Designing a minibinder for a plant diphosphoinositol-polyphosphate diphosphatase

An arginine stands out from a lysine-rich loop of this target, a diphosphoinositol-polyphosphate diphosphatase from flowering plants. The binder is a helical protein of 91 residues, with an aspartate-rich loop between helices 2 and 3.

Target sequence: MKLESLNLRSIVYLCPEPYPETNAEFLAKNGIKLHQFGIEGRKEPFVNIPDDKIREALKVVLDVKNQPLLIHCKRGKHRTGCVVGCLRKLQKWCLSSVFDEYQRFAAAKARSTDQRFMELFDISSLKHLTASHC

Starting design: SEKFKEMYAEIMDLRKELREVMKKNGNPEENSNVMAYIMIFVSIIKMMMESIAEGDDDDDDDDDDEDDLLYRMELLIQYLRDLLKELKAQQ

Structure prediction before any mutation:
Amino acid sequence: MKLESLNLRSIVYLCPEPYPETNAEFLAKNGIKLHQFGIEGRKEPFVNIPDDKIREALKVVLDVKNQPLLIHCKRGKHRTGCVVGCLRKLQKWCLSSVFDEYQRFAAAKARSTDQRFMELFDISSLKHLTASHC
Amino acid sequence: SEKFKEMYAEIMDLRKELREVMKKNGNPEENSNVMAYIMIFVSIIKMMMESIAEGDDDDDDDDDDEDDLLYRMELLIQYLRDLLKELKAQQ
């Protein structure tokens, strides 16, 4: 991996808890923007994936001014997986490829709720961002 | 838990060695960006370690998070080792 490809511009943080203060100060000192979209972590059957927060996170992810970026949460792989899966749909991946990547990421903990969310996620309102030109 | 502490210590040792090698080889701006990236990744790993140790209620990640943390720590260790190898080869 080349060092230049690691010049991080933004972090997308998917947890509702406050970002640790020392980490936030480090980001600010280095000019790295923090974008928080708090999504509650829940186990099946109580999973609730908020469409609006996924959409707002993807608007940040798709804006080239925020790239390169890191998407993470405090714990877990399901919230990050949902965001990435919906991103792959916007990148015109077929659904089987989206699910294959998600299942490699989530492994034994793959959830049908996450995959249904990705399948049903309407990308029409975000397509203009993938074709954006200056 | 004890394995996570060992891997974290290895990450911190590799980071220290990387900082020293980069002082000798460095474009300071590029080195600062790489070190910032590494510090962010380390911070995320520490956050995950602390969350797992606390055993948060109603979190969807309580049992499988240890495997995810191991994977992420191994990726960072491999990244640091590869980077050190590349930079030392430039000496």

Nothing here is measured: every structure and outcome comes from a computer prediction. Each trial makes substitutions in the working design, the best binder so far.

Problem 1. Is E30L/N33D/I44F/D60N predicted to bind better than, worse than, or the same as the starting design?

Solution. Worse. Helix 2 gains two large hydrophobic side chains and has a negative charge moved, while the loop loses one. Neither design docks reliably, so contacts cannot explain the decline.

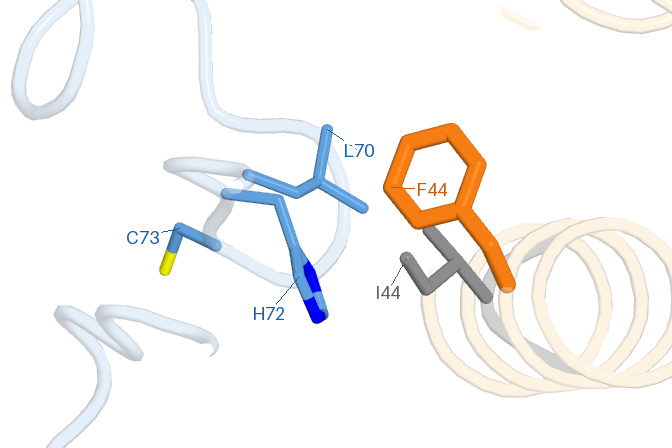
I44F beside target L70, H72 and C73, with the old side chain gray, the new one orange and target residues blue. Each close-up shows one of several predicted models, with close polar atoms joined by dashes; the text counts only contacts that most of the models share.

Problem 2. Can A36T out-bind the working design in the model?

Solution. No, it ties. Threonine adds a hydroxyl and a methyl to helix 2, but the binder's placement stays uncertain.

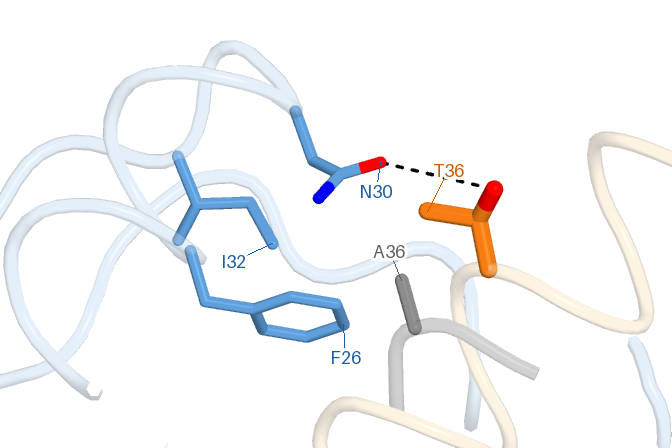
A36T beside target F26, N30 and I32.

Problem 3. Does D61Y/Y79L do anything to predicted binding?

Solution. Not really, it's neutral. The loop gains an aromatic ring and helix 3 loses one, with no dependable interface emerging.

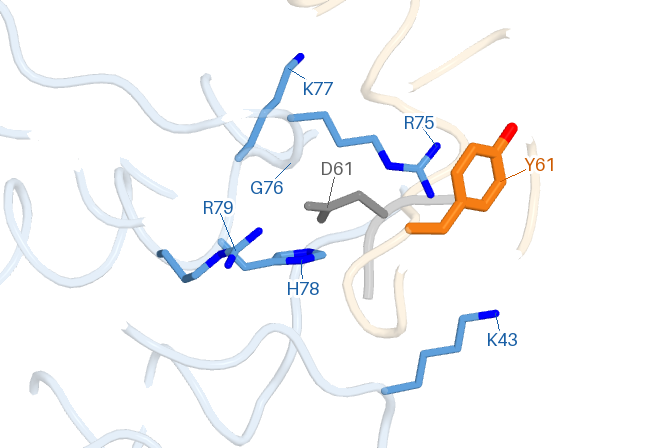
D61Y with target K43 and R75 through R79.

Problem 4. Would I40V disrupt modelled binding?

Solution. No, it looks undisturbed. Trimming one carbon from this helix 2 side chain leaves the docking unresolved.

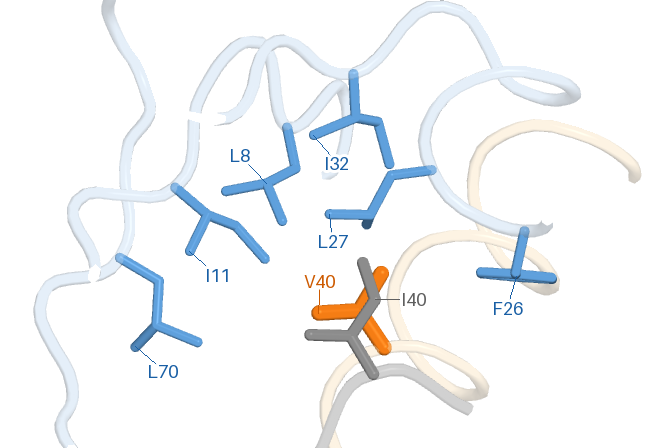
I40V among target L8, F26, L27 and L70.

Problem 5. Is E30K/M39T/S43G/D60E predicted to be a stronger or weaker binder?

Solution. Neither, it is about on par. A charge reversal and two smaller residues on helix 2, plus a longer loop acid, yield no settled placement. The starting sequence remains the working design.

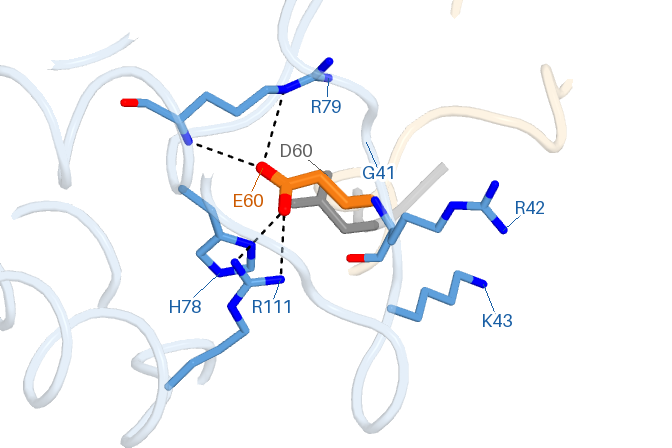
D60E near target R42, K43, R79 and R111.

Problem 6. Is S32K/I40V/S43N/Y71D expected to increase affinity?

Solution. Yes, a large increase is expected, and all four substitutions carry forward. The binder now docks convincingly. On helix 2, V40 rests against target L8, N43 meets target N23, and K32 grazes target N30. D71, on helix 3, has no consistent partner. I40V alone is neutral in trial 4, so the others probably matter, though none can be singled out.

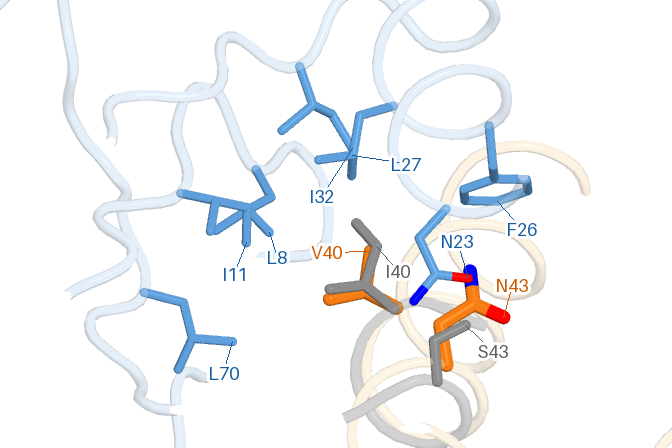
I40V and S43N with target L8, N23, F26 and L27.

Problem 7. Is N43A better, worse or the same for predicted binding?

Solution. Worse, so N43 stays. Both side chains lie against target N23, so the contacts leave the difference unexplained. Asparagine's larger, polar amide may suit that neighbor better than a methyl does.

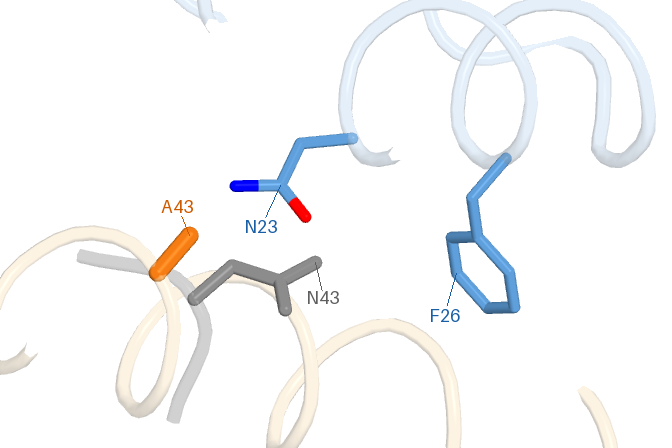
N43A beside target N23 and F26.

Problem 8. Can N33T/F41Y/S51N/D64L out-bind the working design in the prediction?

Solution. No, it falls short. On helix 2, T33 reaches target N7, but Y41 gives up target L70, and N51 lacks serine's hydrogen bond to target R75. Loop position 64 loses its charge and moves from target K109 to R75. These losses plausibly outweigh gains elsewhere, including a salt bridge from D68 to target K77.

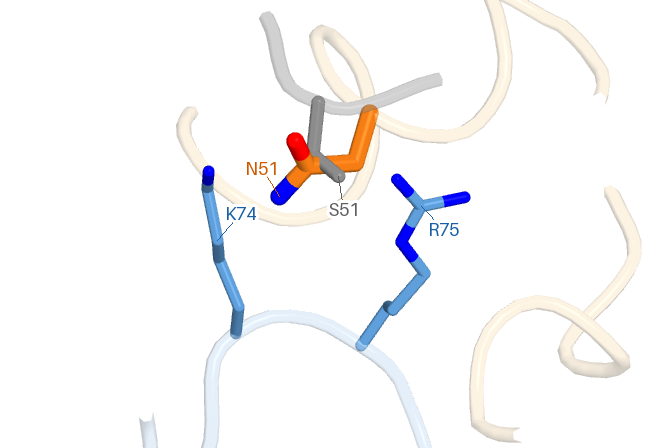
S51N beside target K74 and R75.

Problem 9. Does K32L/D58S/D62N/D64N affect computed binding at all?

Solution. Yes, it weakens it. L32 nestles among target F26, N30 and I32, but the loop sheds three negative charges and the salt bridge from D58 to target R79. The binder shifts, parting V40, F41 and N43 from their target partners. A snugger local fit apparently cannot repay those costs.

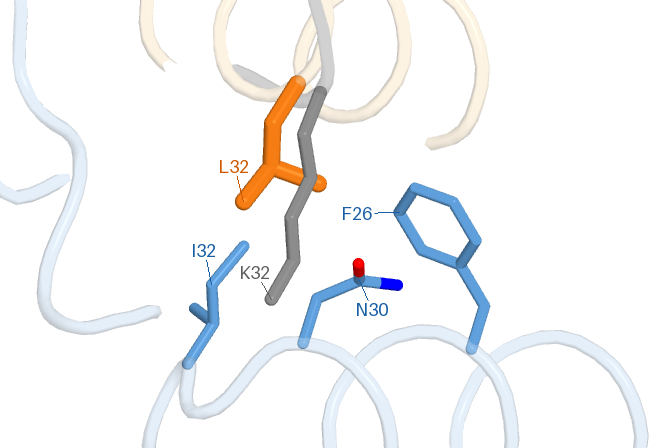
K32L with target F26, N30 and I32, the old binder overlaid on the new pose.

Problem 10. Would F41Q/M47D disrupt predicted binding?

Solution. Yes, severely, and reliable docking is lost. Beforehand, F41 covers target L70, while M47 lies among target Y13, Y19, P20, H72 and K74. Burying polar groups there, especially a charged aspartate, is probably costly, although the two helix 2 substitutions are not tested apart.

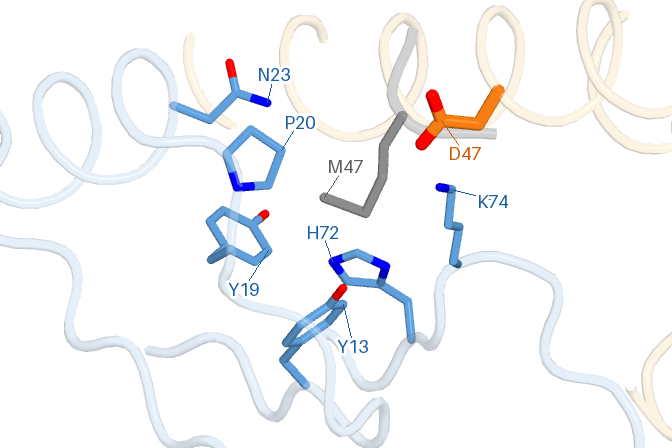
M47D among target Y13, Y19, P20, H72 and K74.

Problem 11. Is A36T/D68A modelled as a stronger or weaker binder?

Solution. Stronger, and both substitutions are kept. T36 retains target N30 and adds F26, a mixed surface suited to a partly polar side chain. On helix 3, A68 retains target K77 and adds G76. V40 also reaches target F26, although D60 loses its salt bridge to target R111. A36T alone ties in trial 2, but that design lacks a settled interface, so either substitution could be responsible here.

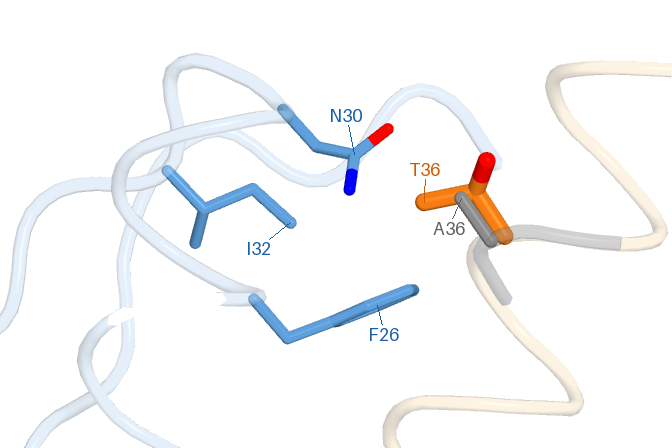
A36T with target F26, N30 and I32.

Problem 12. Is I52W/D57E/D60M/D64E expected to raise affinity?

Solution. No, a decrease is expected. W52 on helix 2 and E57 in the loop find no lasting partner, and M60 only skims the target. E64 forms a salt bridge with target R75 but forfeits aspartate's hydrogen bond to the target K77 backbone, suggesting that length matters there as well as charge.

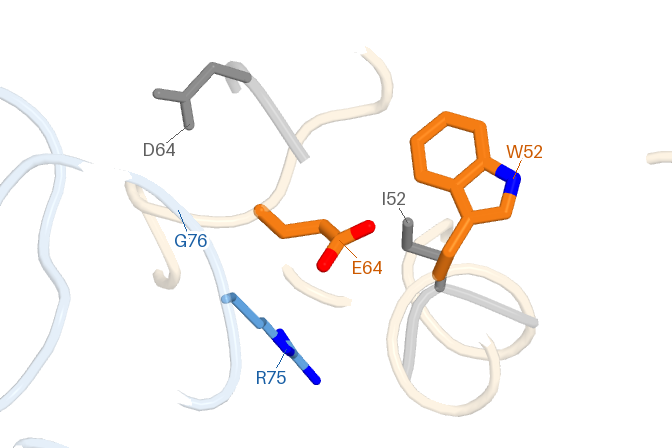
D64E and I52W near target R75 and G76, the old binder overlaid on the new pose.

Problem 13. Does D62P make predicted binding better, worse or the same?

Solution. The same, so D62 stays. This loop position merely brushes target K109 before and target K43 after, which may explain why it tolerates a rigid proline.

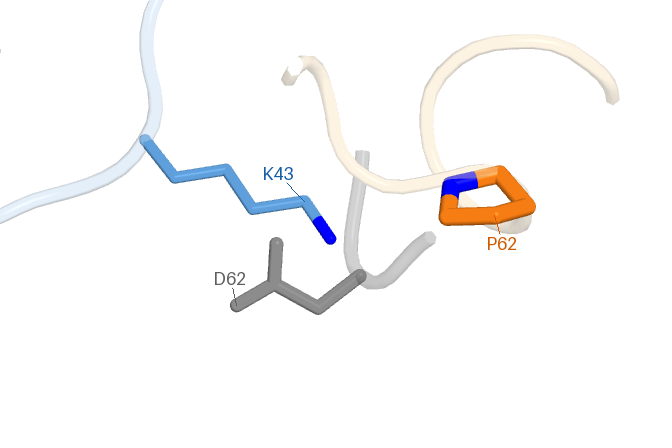
D62P near target K43, the old binder overlaid on the new pose.

Problem 14. Can Y79L out-bind the working design in the model?

Solution. Yes, it can, and it is kept. On helix 3, tyrosine leans on target L6, whereas leucine meets target M1. Helix 2 adjusts too: N33, Y37 and V40 gain target N7, L70 and L27 respectively, while N43 leaves target N23 and I44 leaves target L70. The smaller side chain may let the helices seat better. Its neutral showing alongside D61Y in trial 3 may reflect the lack of an interface to refine.

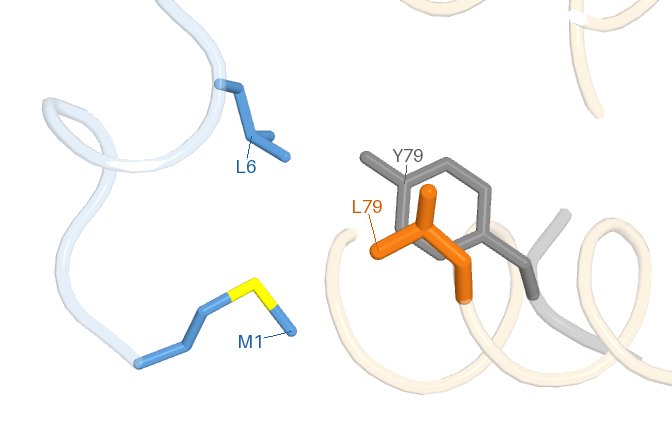
Y79L beside target M1 and L6.

Problem 15. Does K32Q/I44F/M47V/D57Y do anything to predicted binding?

Solution. Yes, it weakens it greatly. Q32 still grazes target N30 and F44 adds target C73, but the shorter V47 no longer reaches target Y19 or H72. Y57 cannot keep aspartate's salt bridge to target R75, and binder R72 loses its hold on target I71 and H72. Together with trial 10, this points to M47 without isolating it.

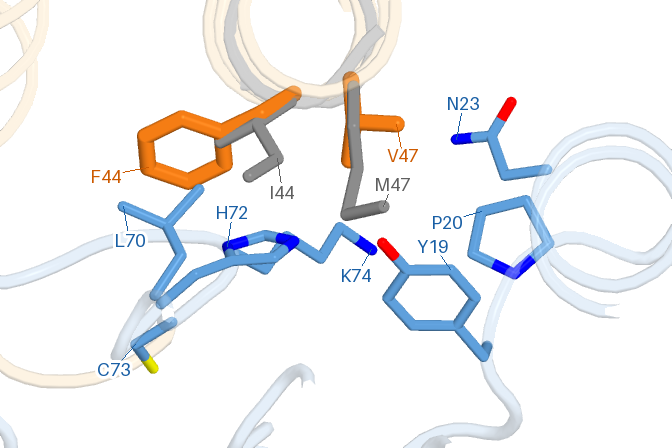
M47V and I44F among target Y19, P20, H72, C73 and K74.

Problem 16. Would D59P/D63E/D71E/L79Y disrupt modelled binding?

Solution. Yes, it suffers. P59 settles against target G41 and R42, and E71 preserves the salt bridge that D71 now makes with target K77. However, E63 loses the bridge to target K109, and restoring Y79 gives up that position's contact with target M1. Trial 14 makes the reversal a likely contributor.

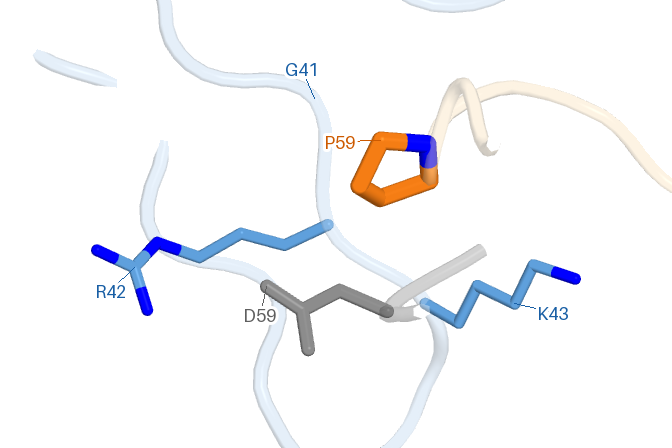
D59P near target G41, R42 and K43, the old binder overlaid on the new pose.

Problem 17. Is D65E/A68I/D71I/R72N predicted to bind more strongly or more weakly?

Solution. More weakly. Both new helix 3 isoleucines reach target F105, but position 71 loses its salt bridge to target K77. E65 keeps its bridge to target R75 while dropping a hydrogen bond to the target G76 backbone, and N72 loses arginine's bond to the target I71 backbone. Added hydrophobic contact and new loop bonds seem not to compensate.

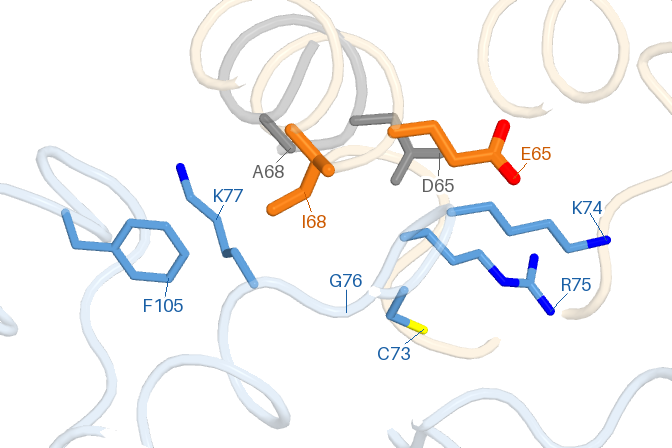
A68I and D65E with target R75, G76, K77 and F105.

The best design overall comes from trial 14. It carries S32K/A36T/I40V/S43N/D68A/Y71D/Y79L and is predicted to bind far better than the start, with a confidently modelled interface.

Final design: SEKFKEMYAEIMDLRKELREVMKKNGNPEENKNVMTYIMVFVNIIKMMMESIAEGDDDDDDDDDDEDALLDRMELLIQLLRDLLKELKAQQ

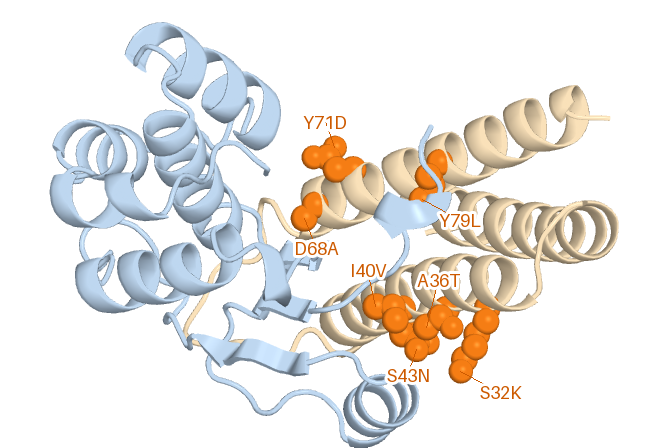
The final complex, with the target pale blue, the binder pale orange and side chains that differ from the start as orange spheres.

The predictions favor a binder that lays a largely hydrophobic helix across the target's nonpolar surface. Binder T36, Y37 and V40 together cover target L6, L8, F26, L27 and L70, while the long, flexible M47 reaches target Y19, P20, H72 and K74. Single substitutions support leucine over tyrosine at binder position 79 and, in an earlier design, asparagine over alanine at 43.

Around the target's basic loop, the predictions favor short polar and acidic side chains. Binder S51, D57 and D65 engage target R75, D64 and D71 engage target K77, and D63 pairs with target K109. A small A68 fits against target G76, and binder R72 bonds to the target I71 backbone.

The changes to avoid are inferred from grouped substitutions: shortening or charging binder position 47, making 41 more polar, neutralizing or lengthening the engaged aspartates, and trading backbone hydrogen bonds for hydrophobic bulk.